Mutations in a nanobody directed at a Streptomyces DUF1843 domain-containing protein

The surface covered by the nanobody lay on a DUF1843 domain-containing protein from Streptomyces. It comprised helical stretches, where hydrophobic side chains sat among charged ones, and an adjoining loop. Nothing was measured in a laboratory: all structures were predicted, and every effect was judged by computation.

Target sequence: MSADATSYTALYDPEKDALGYVPPLATVLDRAREVLEEKATANIHDHTEMLRAAVSLEMRLRQLVAALEAEGRA

Starting nanobody sequence: QVQLVESGGGLVQAGGSLRLSCAASGFTDFLYTVAWFRRAPGKEREFVAAIELIDGDTFYTDSVKGRFTISRDHAKNTVSLQMNSLRPEDTAVYYCATEFAFTGDTYWGQGTRVTVSA

This is the structural model for those sequences.
């Protein structure tokens, strides 16, 4: 009984999760606050500006989740 | 479709330097992170350094801080890892990887070997 490797890849992939580098939580929090301040002035009617903000914020959120999980708080 | 090609590996004496390069093809304008990982014989792959292309943020594992520098050459769409003050424990196969925003899709190169002799 062996699992088909391709049947697991789309939903959950430990190697993708392990690719994440995990800075110390304090560092991640500081950078997240900076990005929130930087994006607070984004023009919500500018599609490109909003897309860039979304990517930047998503990256900060991924790092926060990873840092919290590394500290056992997830 | 997406291809990553590493180059610059080789044999060097301790205290020496090497510059690794990662060239991406199949995409030029997606927002993604480029990272270097390494795997020494008998060990798990470990994170070395990363650069987020959206904001230029860089990250390093503690053992390489101050010795390794990751940077991007916008003109050539390549990411480089400058490795100075090399030590025998830096001996490994070095892999370039990308991770795309939102989807988390990850792509890996085939690796380039770095050997640091005492």
């Amino acid at each position: 009984m062996s699992a088909d490797a391709t049947s697991y890849t789309a939903l959950y992939d430990p190697e993708k999760d392990a690719l994440g580098y995990v800075p110390p939580l304090a560092t991640v929090l500081d950078r997240a606050r900076e990005v929130l301040e930087e994006k607070a002035t984004a023009n919500i009617h500018d599609h490109t500006e909003m897309l860039r903000a979304a990517v930047s914020l998503e990256m900060r959120l991924r790092q926060l989740v990873a840092a919290l999980e590394a500290e056992g708080r997830a | 479709q997406v291809q990553l090609v590493e180059s610059g590996g080789g044999l060097v004496q301790a205290g020496g330097s090497l510059r690794l390069s990662c060239a991406a093809s199949g995409f030029t304008d997606f927002l993604y992170t480029v990272a270097w990982f390494r795997r020494a014989p008998g060990k798990e792959r470990e994170f070395v350094a990363a650069i987020e292309l959206i904001d230029g943020d860089t990250f390093y594992t503690d053992s390489v801080k101050g010795r390794f520098t990751i940077s991007r050459d916008h003109a050539k769409n390549t990411v480089s890892l400058q490795m100075n003050s090399l030590r025998p424990e830096d001996t490994a196969v070095y892999y370039c990887a990308t991770e795309f925003a939102f989807t988390g899709d990850t792509y890996w190169g085939q690796g380039t070997r770095v050997t640091v002799s005492a």

Residues were numbered sequentially along each chain, without an antibody numbering scheme. In the starting model, the binder's second antigen-binding loop (CDR2) set Glu52, Asp55 and Asp57 against target Arg31 and Arg60. Binder Leu31, Ile54, Ala101 and Phe102 gathered around target Val55, while binder Phe37, Phe47, Phe59 and Glu99 met the target loop from Leu19 to Pro23. Each step mutated the working design, meaning the best binder so far.

In step 1, our model estimated that A50Q+F59V+E99Q diminished binding. In CDR2, Phe59 had rested on target Tyr21, Pro23 and Gln63, whereas the smaller valine reached only Tyr21. Binder Gln50 merely grazed the target loop, and Gln99 lay against target Leu19 as the glutamate had. The binder shifted, its Asp55 lost a salt bridge to target Arg31, and the starting design was retained.

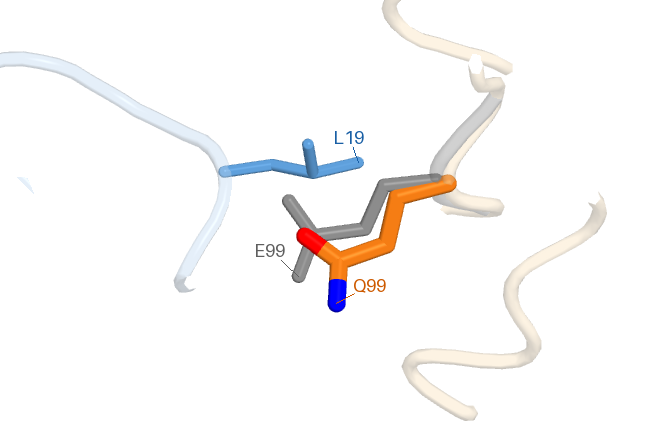
E99Q near target Leu19, with the old binder laid onto the new pose, the old side chain gray, the new one orange and the target blue. The close-ups each come from a single predicted structure, whose polar contacts are dashed; the description keeps to bonds found in a majority of the models.

In step 2, once A97R+E99Q was introduced, the binder was predicted to bind more tightly. In CDR3, Ala97 had only brushed target Leu19, but the long arginine donated a hydrogen bond to the backbone of target Ala18. Binder Phe47 gained packing on target Gly20, while binder positions 37 and 99 lost theirs on Leu19. The new hydrogen bond plausibly helped, although neither mutation was tested alone. Both entered the working design.

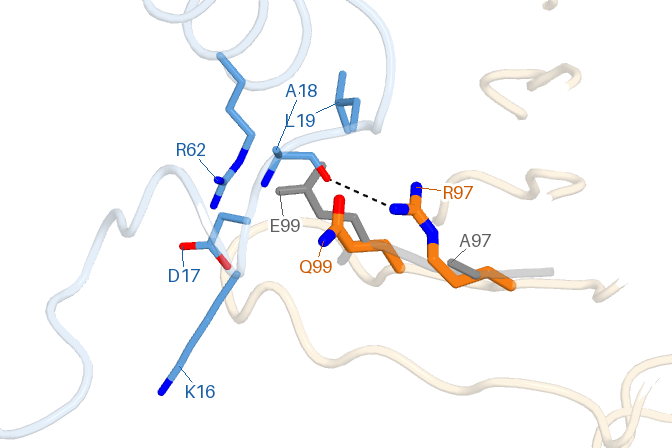
A97R and E99Q with target Lys16, Asp17, Ala18, Leu19 and Arg62.

Carrying T33E+R97A+Q99K in step 3, the binder was severely impaired in predicted binding, and the model could not place it reliably. Alanine could not supply the hydrogen bond from binder Arg97 to target Ala18, and position 33 in CDR1 acquired a charge near target Met59. Since the starting design had formed an interface with Ala97, the other mutations probably contributed.

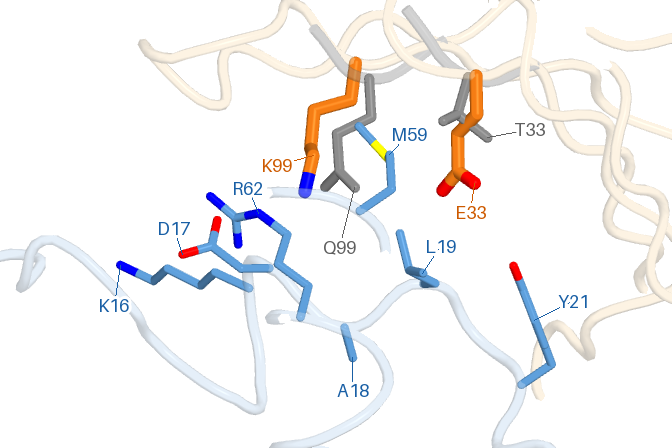
Q99K and T33E, laid onto the earlier pose, with target Lys16 to Leu19, Tyr21 and Met59.

For step 4, the model estimated that T58I+F59V greatly diminished binding. Binder Thr58 had made no lasting contact, while Phe59 had covered target Tyr21, Pro23 and Gln63. No dependable pose emerged. Aromatic rings pack well against tyrosine and proline, so losing this one was a likely cost, though an effect of Ile58 could not be excluded.

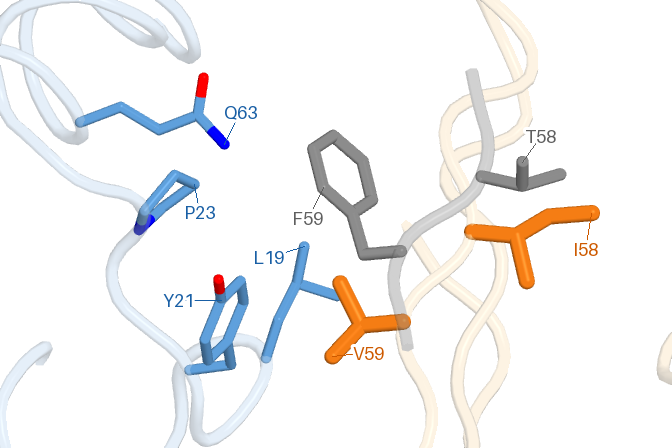
F59V and T58I with target Leu19, Tyr21, Pro23 and Gln63.

With D57G+F59H+R97Y in step 5, the binder was expected to bind far more loosely. The mutations removed the carboxylate that paired with target Arg31, put a more polar ring at the position facing target Tyr21, and replaced the arginine that reached target Ala18. The variant's placement was uncertain, and these possible costs could not be separated.

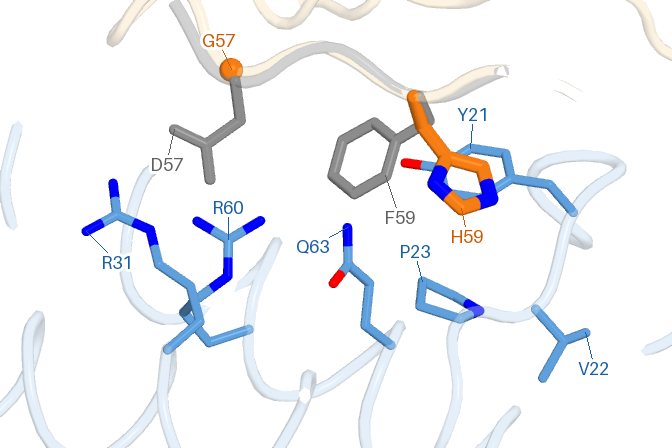
F59H and D57G, laid onto the earlier pose, with target Tyr21, Pro23, Arg31 and Arg60.

Carrying D55N+F59Y+F102D in step 6, the binder was impaired in modelled binding. Neutral Asn55 lost the aspartate's bonds to target Ser56 and Arg60. In CDR3, Asp102 left the patch of target Ala54, Val55 and Glu58, which offered little to a carboxylate. Binder Tyr59 still covered target Tyr21 and Pro23, but the pose moved and binder Glu52 lost its contacts with target Met59, Arg60 and Gln63. New hydrogen bonds to the target backbone apparently did not compensate.

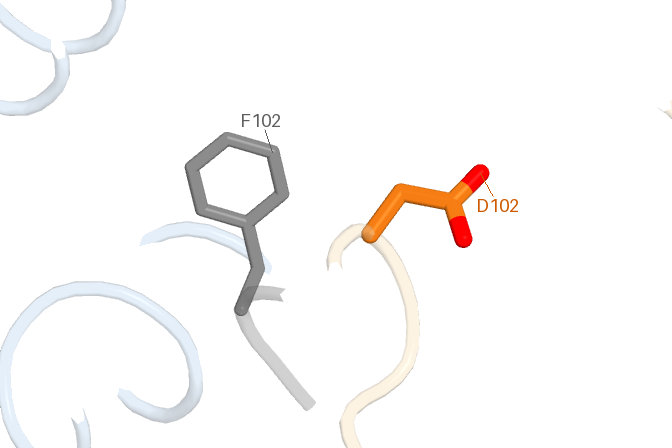
F102D, with the old binder laid onto the new pose and no target residue close enough to draw.

In step 7, our model estimated that D57Q+F59I sharply diminished binding, and it settled on no reliable pose. Glutamine lacked the charge with which binder Asp57 had engaged target Arg31. Isoleucine kept position 59 hydrophobic but offered no flat face for target Tyr21 and Pro23. Either loss could have mattered.

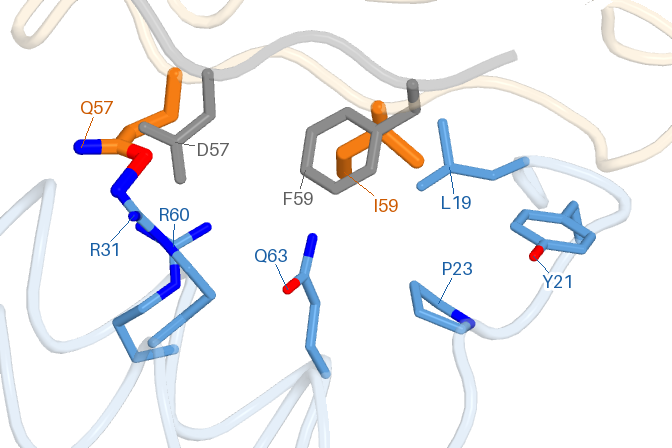
F59I and D57Q with target Tyr21, Pro23, Arg31 and Arg60.

Once E52S+F59R+A101D was introduced in step 8, predicted binding became much looser. Binder Glu52 had lain across target Met59 and bonded to Arg60 and Gln63, a reach that serine could hardly match. The other mutations put charges where nonpolar side chains had met target Tyr21 and Val55. The new contacts could not be established.

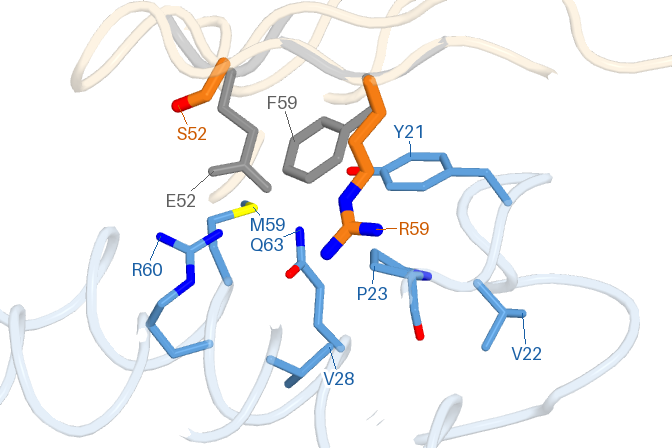
F59R and E52S, laid onto the earlier pose, with target Tyr21, Pro23, Met59, Arg60 and Gln63.

Carrying L31I+R97I in step 9, the binder was strongly impaired in computed binding. Neither isoleucine held a contact, so a light touch on target Val55 and the hydrogen bond to target Ala18 both disappeared. Binder Asp55 also came near the like charge of target Glu38. Because Leu31 had been peripheral, losing Arg97 seemed the likelier cause.

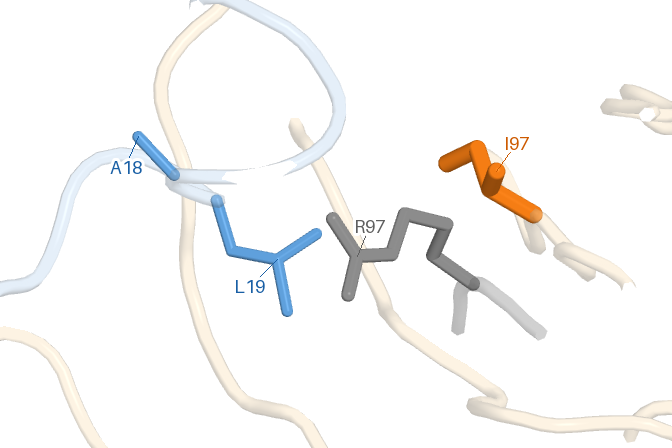
R97I with target Ala18 and Leu19.

For step 10, the model estimated that L31F+I54M+A101L greatly diminished binding. All three binder positions had bordered target Val55, with Ile54 also resting on target Arg52 and Ser56. Bulkier or longer side chains may have crowded this patch, but there was no trustworthy pose to confirm it.

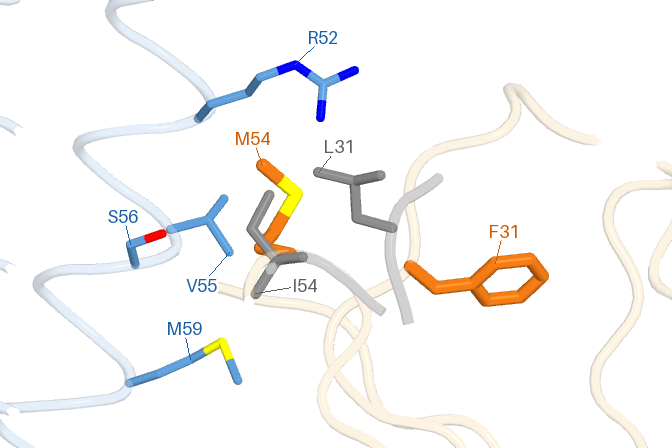
I54M and L31F with target Arg52, Val55, Ser56 and Met59.

With I54L+R97L+F102V in step 11, the binder was predicted to bind far more loosely, and its position was unresolved. Leu97 could not reproduce the arginine's hydrogen bond to target Ala18. Reshaping binder residue 54 and shrinking residue 102 may also have disturbed the packing around target Val55.

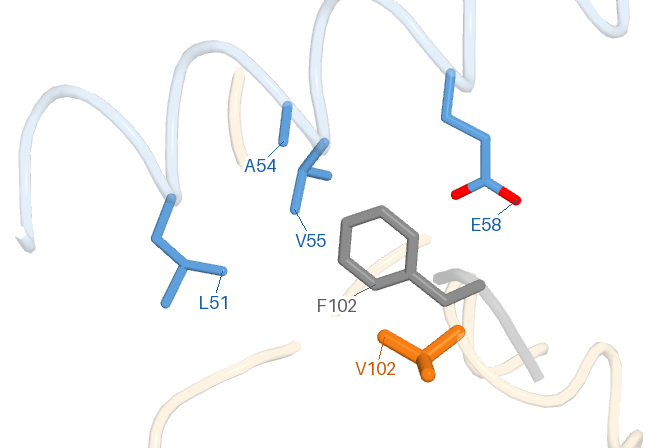
F102V, laid onto the earlier pose, with target Leu51, Ala54, Val55 and Glu58.

Carrying I54L+F59L+A101R in step 12, the binder was heavily impaired in predicted binding. A long, charged arginine replaced the methyl group that had fitted against target Val55, binder residue 54 changed shape at the same patch, and the ring facing target Tyr21 was removed. Poor fit was a reasonable inference, although the model gave no firm placement.

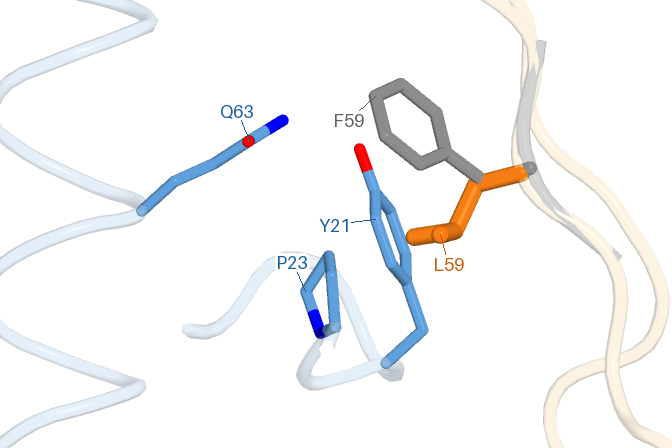
F59L, laid onto the earlier pose, with target Tyr21, Pro23 and Gln63.

In step 13, our model estimated that Y32L+D55E+F100R boosted binding. In CDR1, Tyr32 had lacked a stable contact, whereas leucine settled against target Glu58, Met59 and Arg62. Binder Glu55, one methylene longer than aspartate, kept the hydrogen bond to target Ser56 and exchanged the salt bridge to Arg60 for bridges to Arg31 and Lys39, despite approaching target Glu38. Binder position 100 had no steady partner before or after. The contacts thus pointed to Leu32 and Glu55 without isolating either, and all three mutations were carried forward.

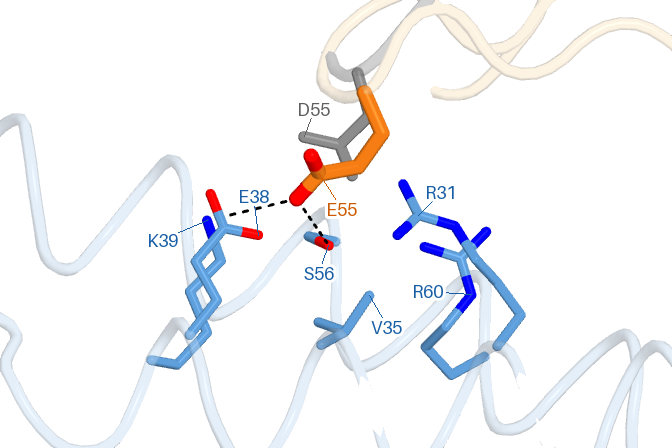
D55E with target Arg31, Glu38, Lys39, Ser56 and Arg60.

Once Q99K+A101L+F102L was introduced in step 14, the binder was expected to bind much more loosely. Its Gln99 had hydrogen-bonded to the backbone of target Lys16, where another lysine might have been repelled. The leucines replaced a small and an aromatic side chain that had both fitted against target Val55. The variant's pose was too uncertain to distinguish these explanations.

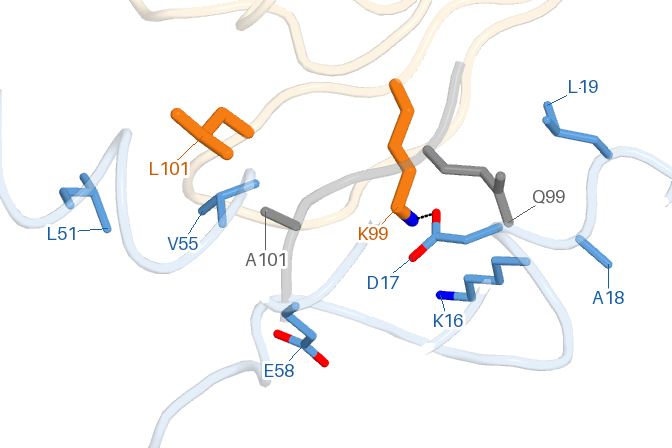
Q99K and A101L with target Lys16 to Leu19, Val55 and Glu58.

Carrying L32Y+F102L in step 15, the binder was impaired in modelled binding relative to the working design. The restored Tyr32 gave up the packing on target Glu58, Met59 and Arg62, consistent with a role for leucine in step 13. Binder Leu102 lay on target Glu58 but lost the phenylalanine's contacts with Ala54 and Val55, along with its backbone hydrogen bond to Glu58.

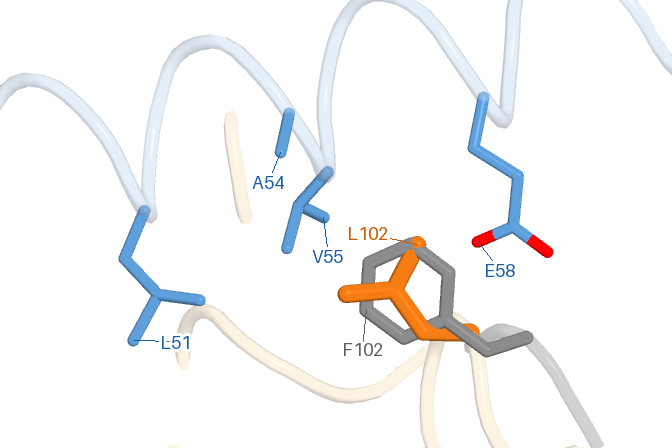
F102L with target Leu51, Ala54, Val55 and Glu58.

For step 16, the model estimated that L32D+F59Q+D105E diminished binding. Binder Asp32 still touched target Met59 but brought a negative charge beside target Glu58. Binder Gln59 only skimmed the loop that phenylalanine had covered, and Glu105 in CDR3 lost the aspartate's salt bridge to target Lys16. The binder shifted, and its Arg97 released the backbone of target Ala18 and Leu19.

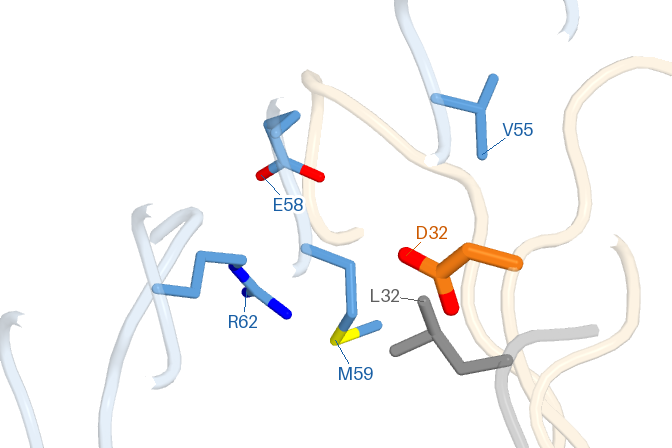
L32D with target Val55, Glu58, Met59 and Arg62.

With T33A+E55D in step 17, the binder was predicted to bind about as before. Ala33 lost the threonine's packing on target Met59, and Asp55 kept the bond to target Ser56 but not the bridges to Arg31 and Lys39. New contacts, including a salt bridge from binder Asp57 to target Arg60, may have compensated. Glutamate at position 55 therefore appeared dispensable, but the working design was left unchanged.

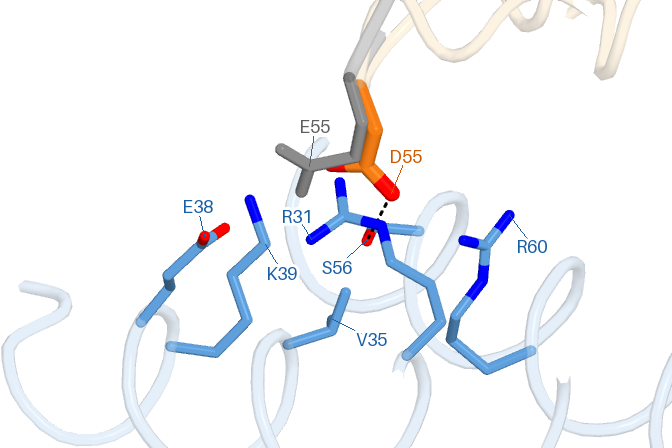
E55D with target Arg31, Glu38, Lys39, Ser56 and Arg60.

Carrying T33A+V34I+A50Q in step 18, the binder was improved in predicted binding. Ala50 had rested on target Tyr21, whereas Gln50 lay against target Leu19, which binder Ala33 and Ile34 also brushed. Binder Arg97 added packing on Leu19 and a hydrogen bond to the backbone of target Glu15, while binder Leu32 and Gln99 lost contacts with target Arg62 and Lys16, respectively. Closer enclosure of Leu19 may have explained the gain. A50Q and T33A had each appeared in variants that brought no improvement, so any benefit from them could have depended on context. All three mutations were kept.

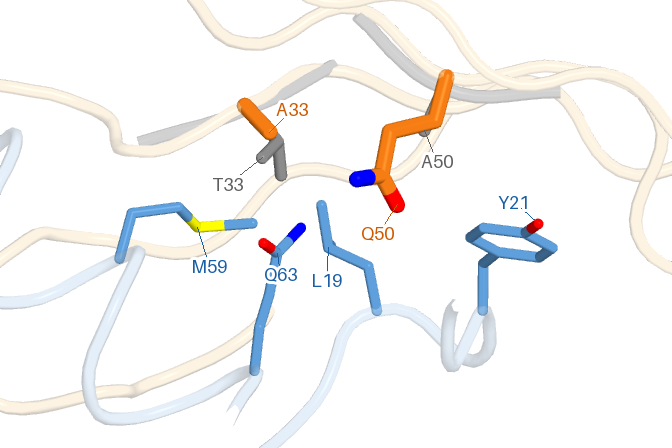
A50Q and T33A with target Leu19, Tyr21, Met59 and Gln63.

The best design overall combined steps 2, 13 and 18 as Y32L+T33A+V34I+A50Q+D55E+A97R+E99Q+F100R. It was predicted to bind far better than the starting nanobody, and its interface was modelled with confidence.

Final sequence: QVQLVESGGGLVQAGGSLRLSCAASGFTDFLLAIAWFRRAPGKEREFVAQIELIEGDTFYTDSVKGRFTISRDHAKNTVSLQMNSLRPEDTAVYYCRTQRAFTGDTYWGQGTRVTVSA

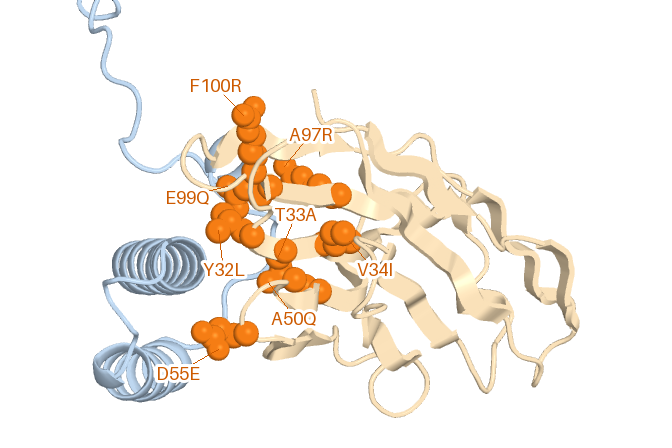
The final complex, with the target pale blue, the binder pale orange and side chains that differ from the start as orange spheres.

At the target loop, the predictions favored an arginine at binder position 97, able to donate hydrogen bonds to the backbone of target Glu15, Ala18 and Leu19. Binder Ala35, Phe37 and Gln50 surrounded Leu19, and the aromatic rings of binder Phe47 and Phe59 met target Tyr21. On the helical surface, they favored closely fitted nonpolar side chains: binder Phe30, Ile54, a small Ala101 and an aromatic Phe102 around target Val55, with binder Leu32 on target Met59. They also favored acidic residues at binder positions 52, 55 and 57, facing target Arg31, Lys39 and Arg60, with either acid apparently tolerated at 55.

The predictions disfavored variants that replaced binder Ile54, Phe59, Arg97 or Phe102, enlarged Ala101, neutralized the CDR2 acids, put lysine at 99, or placed a carboxylate at 32 or 102, the positions bordering target Glu58. Because every step combined mutations, these preferences were inferred from recurring patterns and contacts rather than established one residue at a time.